# Side-chain changes in a minibinder for a Cupriavidus phage integrase domain

The target was a phage integrase central domain-containing protein from Cupriavidus.

Target sequence: MYQKDQDRIFKMVADEYLAEKEGQWTVKSAKHNRQLLHDHLYPAIGHRIMLSLSETDYQAILDRLCDNGMYETARKLRTRIHHVVAFAVEKGYASPSDLPFSPQRPLRA

Starting binder sequence: MSLEEIIKELEFLKYKAMFEYMDLTENPDDFKDLEEVARRIEELEVEIAELEAAIEELKRRLQ

Predicted complex (target, then binder):
């Protein structure tokens, strides 16, 4: 039984994504992009099973950042979350229906 | 594979391309190779336009 493959936590998938992308980034930017996830995503959802997370769960994090005036951080994280889930779809960990966010929707009203 | 399922698959590919496009256009200084960024942006513009046209055509066939 491969229940372990179905129980991937968000941090595990996001770390795989970062490792694959960091070769394209400068060293400074790779460190910064990794730090964004560690500071703002992993405390809230890093331990959660990825397939248990919904767009509502992700949006709650972004809303909290916006409430604190961190609009640029929220915008960047929205894009990073989308890419992590898209990476998961490409790896076969998730289905296309799990993909969060429309690029045409505003960050928040 | 139904027409509706094909449309949903194309929408996934379009959204993925649009988010990559936003990342490159908003954060070009993150990347080592700016010529590759420019080339990729142009590729994504074409890909998005082609996906939009394909989705629109398939949606017309559902009507």
């Amino acid at each position: 039984m491969y229940q372990k493959d179905q129980d991937r936590i968000f941090k595990m998938v996001a770390d795989e994504y970062l490792a694959e992308k960091e070769g394209q980034w400068t060293v400074k930017s790779a460190k910064h992009n990794r730090q964004l996830l560690h500071d703002h995503l992993y405390p809230a959802i890093g331990h959660r099973i990825m397939l248990s997370l919904s767009e509502t769960d992700y949006q709650a994090i972004l809303d909290r950042l916006c409430d604190n005036g961190m609009y640029e951080t929220a915008r960047k994280l929205r894009t990073r979350i989308h890419h992590v889930v898209a990476f998961a779809v490409e790896k076969g960990y998730a289905s296309p229906s799990d993909l969060p966010f429309s690029p045409q929707r505003p960050l928040r009203a | 594979m139904s027409l509706e399922e094909i449309i949903k698959e194309l929408e996934f590919l379009k959204y993925k391309a649009m988010f990559e496009y936003m990342d490159l256009t908003e954060n070009p200084d993150d990347f080592k190779d700016l010529e590759e960024v420019a080339r990729r942006i142009e590729e994504l513009e074409v890909e998005i336009a082609e996906l939009e046209a394909a989705i629109e055509e398939l949606k017309r066939r559902l009507q």

All structures and binding outcomes described here were predicted by computation, and none was measured.

## The first helix and the loop that follows it

The first round changed binder lysine 16 to tyrosine and lysine 32 to glutamate. Applied to the reference, the best design so far and here the starting sequence, the pair was predicted to disfavor binding strongly. Lys16, in the first helix, had packed against target Ala86 and formed a salt bridge with Glu90. Lys32, in the following loop, had hydrogen-bonded to the backbone of target Gly23 and Gln24 and lain against Trp25 and Thr26. The variant could not be placed reliably, and neither change could be blamed alone.

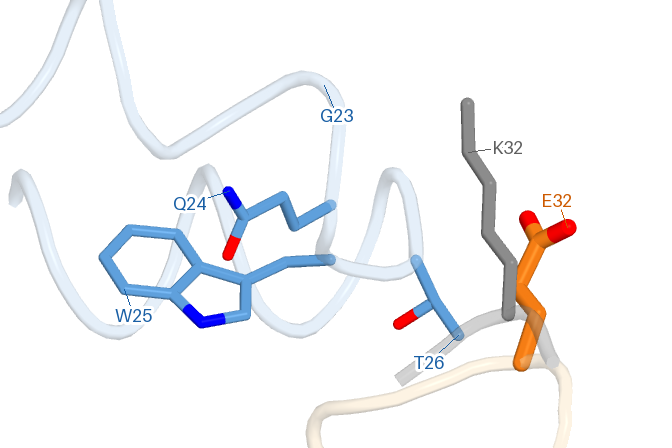
Lysine 32 to glutamate beside target Gly23, Gln24, Trp25 and Thr26, with the old side chain gray, the new one orange and target residues blue. Dashes in these pictures mark polar contacts in a single prediction; the text follows the consensus of the predictions, so the two can differ.

Changing aspartate 23 to lysine and phenylalanine 31 to tyrosine was expected to leave the binder much less able to bind. Helical Asp23 had rested on target Thr79 and paired with Arg80, while Phe31 in the loop had covered target Gln24 and Trp25. No dependable complex emerged. A lysine facing Arg80 might have been repelled, although the tyrosine could also have contributed.

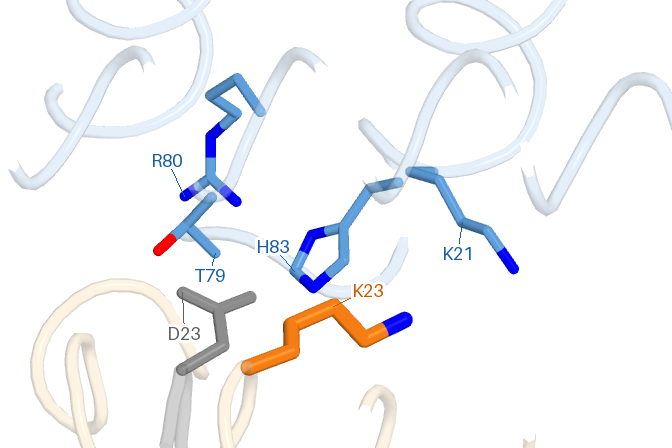
Aspartate 23 to lysine, with target Lys21, Thr79, Arg80 and His83.

Phenylalanine 31 to isoleucine, placed alone in the reference, shifted predicted binding unfavorably. Isoleucine still touched target Gln24 but no longer met Trp25, and binder Phe19 lost its contact with target Phe101. The shorter, branched side chain was probably a poor substitute for a flat ring against tryptophan.

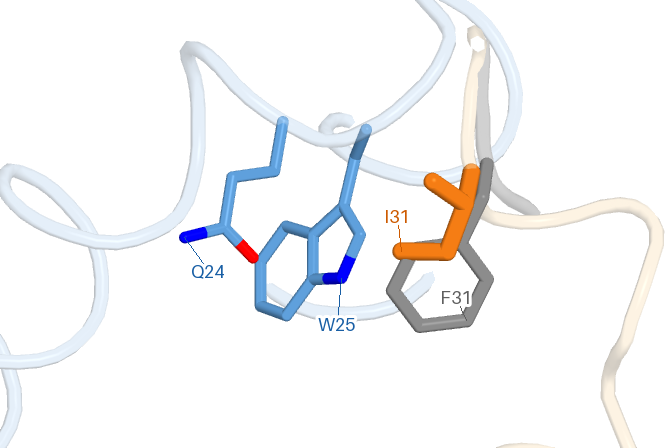
Phenylalanine 31 to isoleucine, with target Gln24 and Trp25.

With lysine 16 changed to tyrosine and lysine 32 to aspartate, the design ended up a much weaker binder in the model, without a credible position on the target. As in the first round, the positive partner of target Glu90 was removed and an acid was put beside the backbone of target Gly23, where a carbonyl would offer it no hydrogen bond. Because both rounds included Tyr16, they could not separate these explanations.

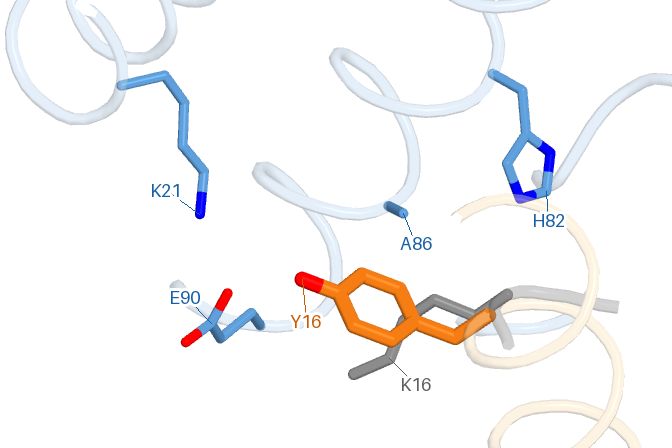
Lysine 16 to tyrosine, with target Lys21, His82, Ala86 and Glu90.

The next round combined phenylalanine 12 to tyrosine, methionine 22 to proline and lysine 32 to arginine, which together were computed to disfavor binding. In the first helix, Tyr12 kept target Pro96 and Leu99 but lost Val89, and Pro22 gave up the methionine's contact with target Pro103. Proline also tends to disrupt helices. Arg32 retained the lysine's contacts and added a hydrogen bond to the backbone of target Trp25, so the helix changes seemed the likelier causes.

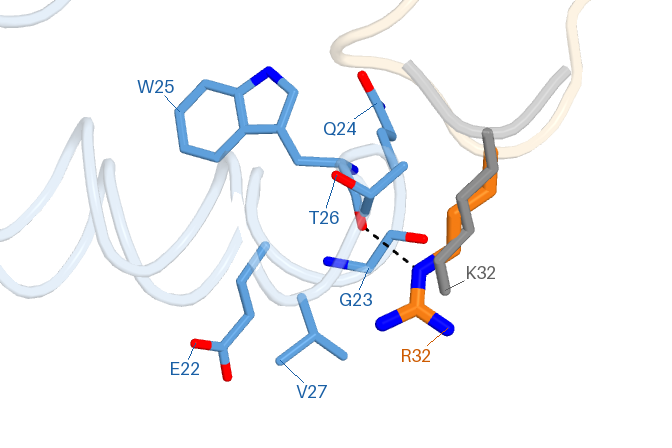
Lysine 32 to arginine, with target Glu22, Gly23, Gln24, Trp25, Thr26 and Val27.

The phenylalanine 31 to methionine variant was predicted to be less able to bind than the reference. Like isoleucine, methionine held on to target Gln24 and lost Trp25. The shared loss suggested that hydrophobic character was insufficient here and that the shape of the phenyl ring mattered.

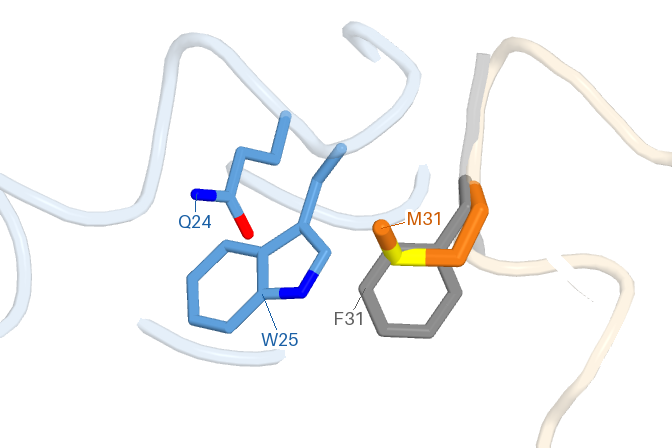
Phenylalanine 31 to methionine, with target Gln24 and Trp25.

Lysine 16 to isoleucine and aspartate 30 to glutamate, introduced together, moved modelled binding in an unfavorable direction. Ile16 reached target Ala86 but not Glu90. In the loop, Glu30 kept the backbone hydrogen bond with target Thr26 and gained a salt bridge to Arg80, but lost the aspartate's hydrogen bond to Ser29. Binder Tyr15 picked up target Leu99, while binder Phe19 lost target Ser102. The new contacts apparently did not make up for the old ones.

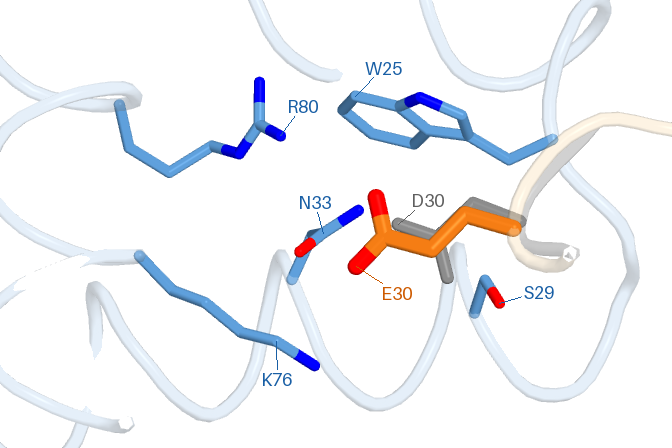
Aspartate 30 to glutamate, with target Trp25, Ser29, Asn33, Lys76 and Arg80.

Exchanging asparagine 27 for glycine gave a far weaker predicted binder, for which no trustworthy complex was obtained. This loop residue had only grazed target Arg75 and Lys76, so its contacts did not explain the result. Glycine may have loosened the loop that presented binder Asp30, Phe31 and Lys32.

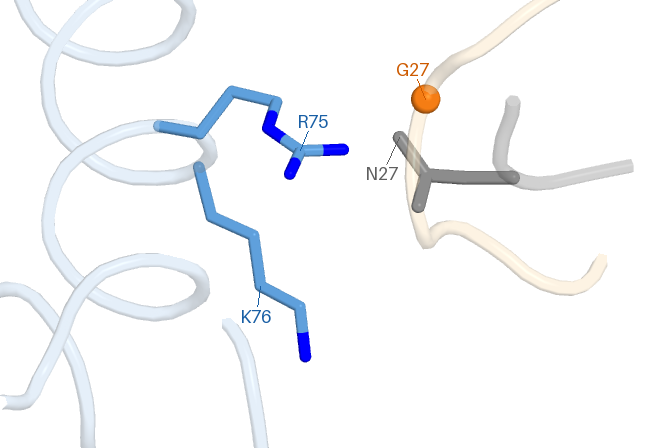
Asparagine 27 to glycine, with target Arg75 and Lys76.

## Around target Thr79, Arg80 and His83

Applied to the reference, aspartate 23 to glutamate was predicted to favor binding strongly. Glu23 preserved the packing on target Thr79 and the salt bridge with Arg80, and added a hydrogen bond to His83. Binder Lys32 also came to pack against target Gly23. The extra methylene probably let the carboxylate reach the histidine without leaving the arginine. This variant became the reference.

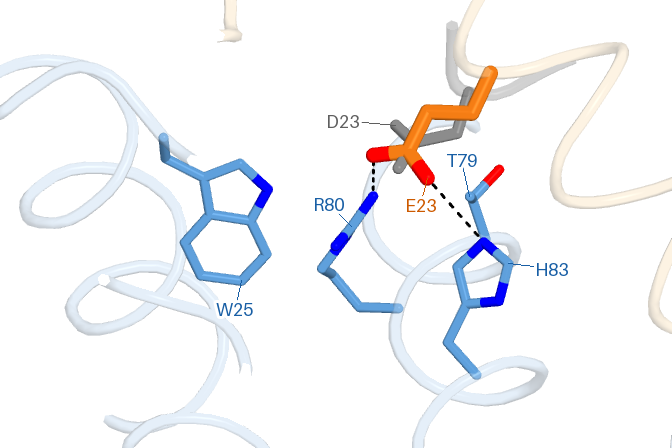
Aspartate 23 to glutamate, with target Trp25, Thr79, Arg80 and His83.

A variant carrying methionine 22 to glutamine, aspartate 30 to threonine and phenylalanine 31 to isoleucine was expected to be far less able to bind, and its placement was uncertain. Met22 had only brushed target Thr79 and Gln104, whereas Asp30 had hydrogen-bonded to target Thr26 and Ser29, and Phe31 had lain on Gln24 and Trp25. Ile31 had already been unfavorable alone, and altering its neighbor may have compounded the loss.

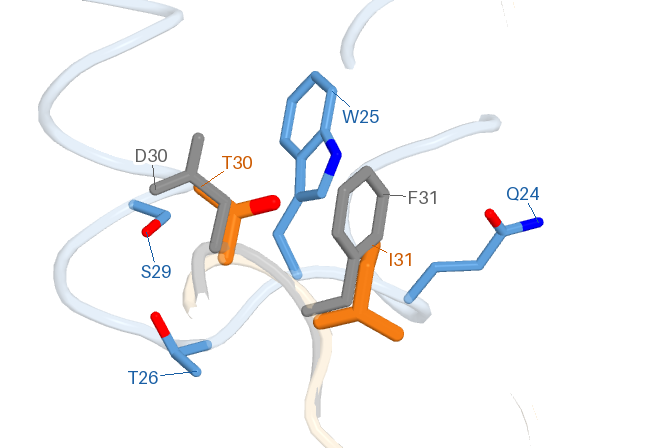
Aspartate 30 to threonine and phenylalanine 31 to isoleucine, with target Gln24, Trp25, Thr26 and Ser29.

Glutamate 23 to lysine, glutamate 26 to alanine and asparagine 27 to serine, when placed in the reference, shifted computed binding sharply for the worse. No reliable arrangement was found. The two helical glutamates had formed salt bridges with target Arg80 and Arg75, respectively, while Asn27 had made only marginal contact. Removing both acids from this basic surface was a plausible cause.

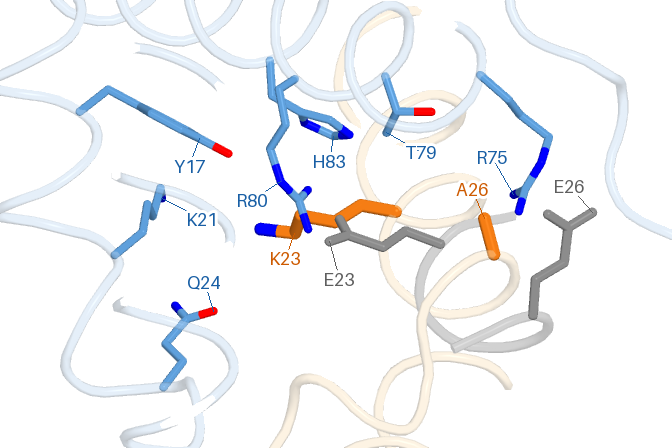
Glutamate 23 to lysine and glutamate 26 to alanine, with target Tyr17, Lys21, Gln24, Arg75, Thr79, Arg80 and His83.

Once phenylalanine 12 was changed to tryptophan and glutamate 23 to phenylalanine, the design was predicted to bind much more weakly and had no well-defined binding mode. Phe12 had sat against target Ala86, Val89, Pro96 and Leu99, a hydrophobic patch that tryptophan might have crowded. Phe23 could reproduce neither the salt bridge to target Arg80 nor the hydrogen bond to His83. Either change could have been responsible.

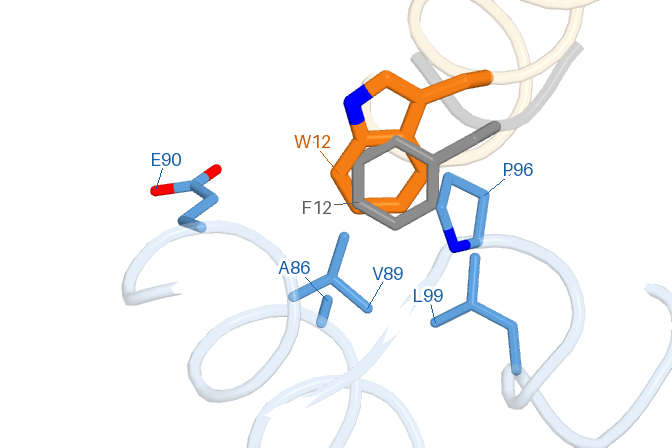
Phenylalanine 12 to tryptophan, with target Ala86, Val89, Glu90, Pro96 and Leu99.

Together, glutamate 9 to aspartate, glutamate 23 to arginine and phenylalanine 31 to leucine strongly disfavored binding in the prediction, which yielded no convincing complex. Helical Glu9 had scarcely reached target Pro96. The other changes seemed more consequential, since they put a positive charge opposite target Arg80 and took the ring away from target Trp25.

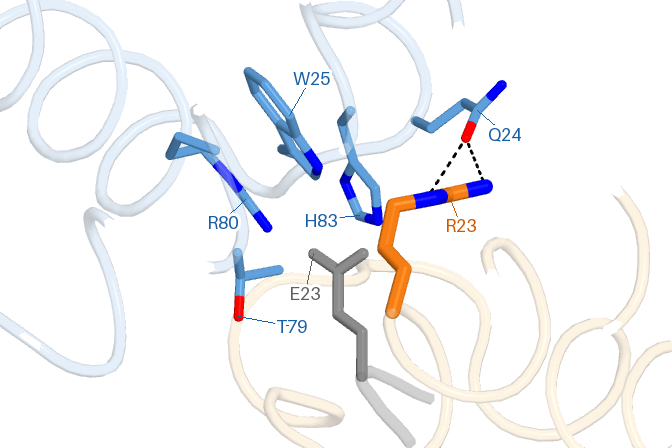
Glutamate 23 to arginine, with target Gln24, Trp25, Thr79, Arg80 and His83.

## The helix face toward target Glu90, Pro96 and Pro103

The variant with glutamate 11 to lysine and lysine 16 to arginine was predicted to be better able to bind, and it became the reference. Arg16 made the same contacts as the lysine, packing on target Ala86 and pairing with Glu90. Position 11, also in the first helix, had no persistent contact with the target before or after. The contacts therefore did not account for the gain.

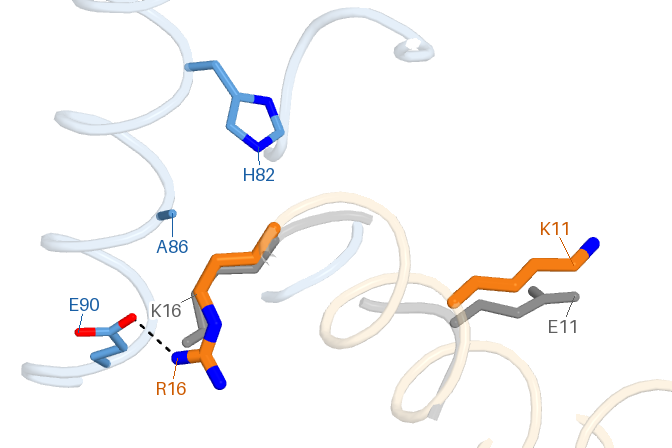
Lysine 16 to arginine and glutamate 11 to lysine, with target His82, Ala86 and Glu90.

Placing phenylalanine 19 to serine and glutamate 26 to tyrosine in the reference caused a large unfavorable shift in expected binding. Phe19, midway along the first helix, had nestled among target Arg78, Thr79, His82, Phe101, Ser102 and Pro103. Ser19 met only target His83, through packing and a backbone hydrogen bond. Tyr26 leaned on target Arg75 but could not form the salt bridge. Contacts of binder Phe12, Tyr15, Arg16 and Lys32 also shifted, suggesting that the binder had resettled after losing both interactions.

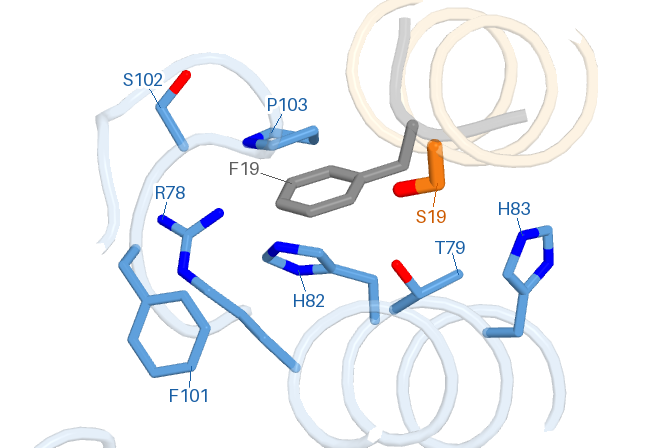
Phenylalanine 19 to serine, with target Arg78, Thr79, His82, His83, Phe101, Ser102 and Pro103.

With arginine 16 returned to lysine, the design was predicted to bind about as well as the reference, which kept its arginine. Both residues packed on target Ala86 and formed the salt bridge with Glu90. Their apparent equivalence pointed to Lys11 as the source of the earlier gain, perhaps through overall charge or an effect on the helix.

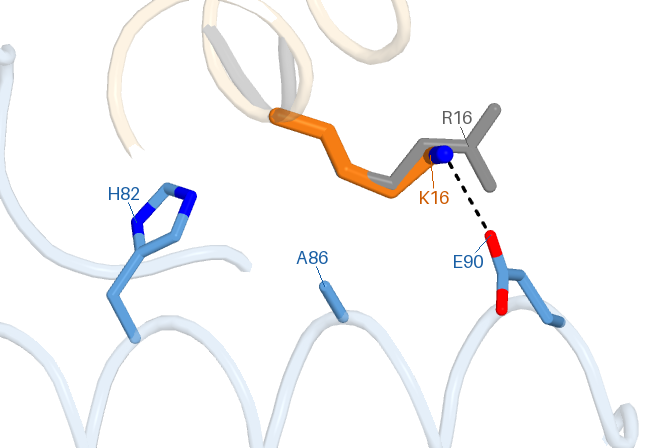
Arginine 16 to lysine, with target His82, Ala86 and Glu90.

Applied together, lysine 8 to threonine, glutamate 20 to serine and asparagine 27 to histidine were computed to favor binding, and all three were carried forward. Near the start of the helix, Thr8 packed against target Pro96 and Ser97, where lysine had only skimmed Pro96. Ser20 and His27 remained, like their predecessors, in faint contact with target His83 and Lys76, respectively. The compact threonine offered the most visible explanation, but it was not tested alone.

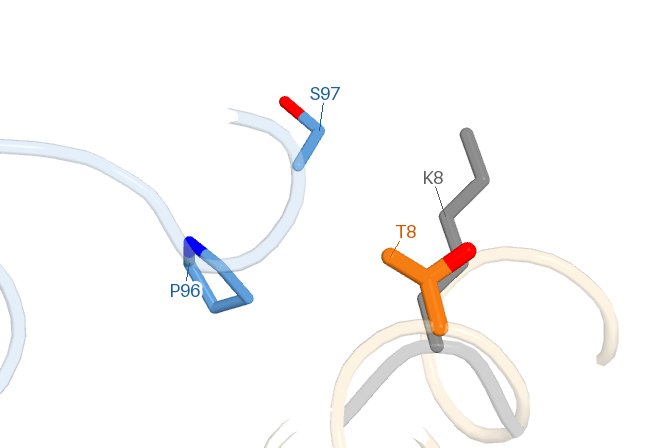
Lysine 8 to threonine, with target Pro96 and Ser97.

The phenylalanine 19 to aspartate variant was expected to be far less able to bind, and it could not be positioned with confidence. The change replaced the ring lying between target Thr79, His82, Phe101 and Pro103 with a small, charged group that is costly to bury. Together with the serine variant, this single change suggested that the site depended on a large nonpolar side chain.

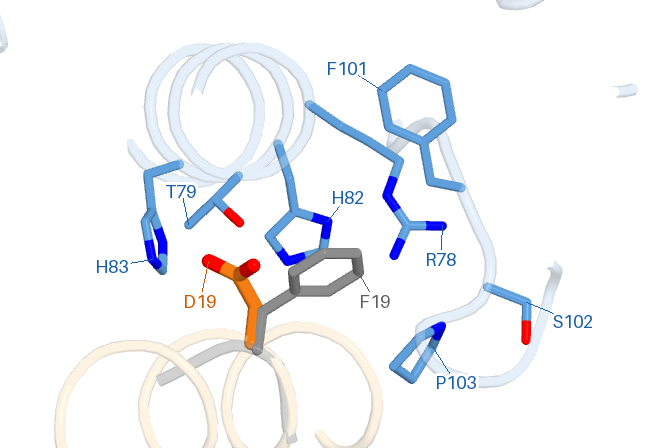
Phenylalanine 19 to aspartate, laid onto the earlier design's pose, with target Arg78, Thr79, His82, His83, Phe101, Ser102 and Pro103.

## The interface as a whole

The best design carried Thr8, Lys11, Arg16, Ser20, Glu23 and His27. It was predicted to bind far better than the starting design, with a confidently modelled interface.

Final binder sequence: MSLEEIITELKFLKYRAMFSYMELTEHPDDFKDLEEVARRIEELEVEIAELEAAIEELKRRLQ

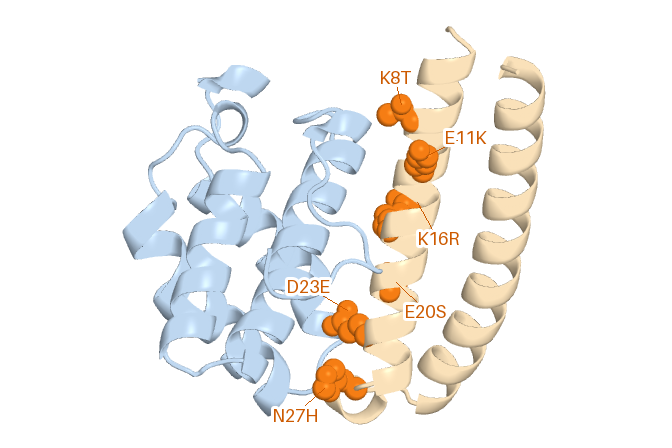
The whole final complex, with the target pale blue, the binder pale orange and side chains that differ from the start as orange spheres.

The predictions favored a helix anchored by phenylalanines, with binder Phe19 between target His82, Phe101 and Pro103, and binder Phe12 on target Val89, Pro96 and Leu99. Complementary charges accompanied them: glutamate rather than aspartate at binder position 23 for target Arg80 and His83, binder Glu26 for target Arg75, and lysine or arginine at binder position 16 for target Glu90. In the binder loop, Phe31 was preferred against target Trp25, flanked by the hydrogen bonds of Asp30 and Lys32. Support for Phe12, Glu26, Asp30, Lys32, the need for a charge at 16 and the favorable Thr8 came only from combined changes.

The clearest predicted liabilities in the binder were aspartate at 19, aliphatic replacements at 31 and glycine at 27. On the less direct evidence of combined changes, the predictions also favored avoiding serine at 19, basic or aromatic residues at 23, uncharged residues at 16, acids at 32 and proline within the helix.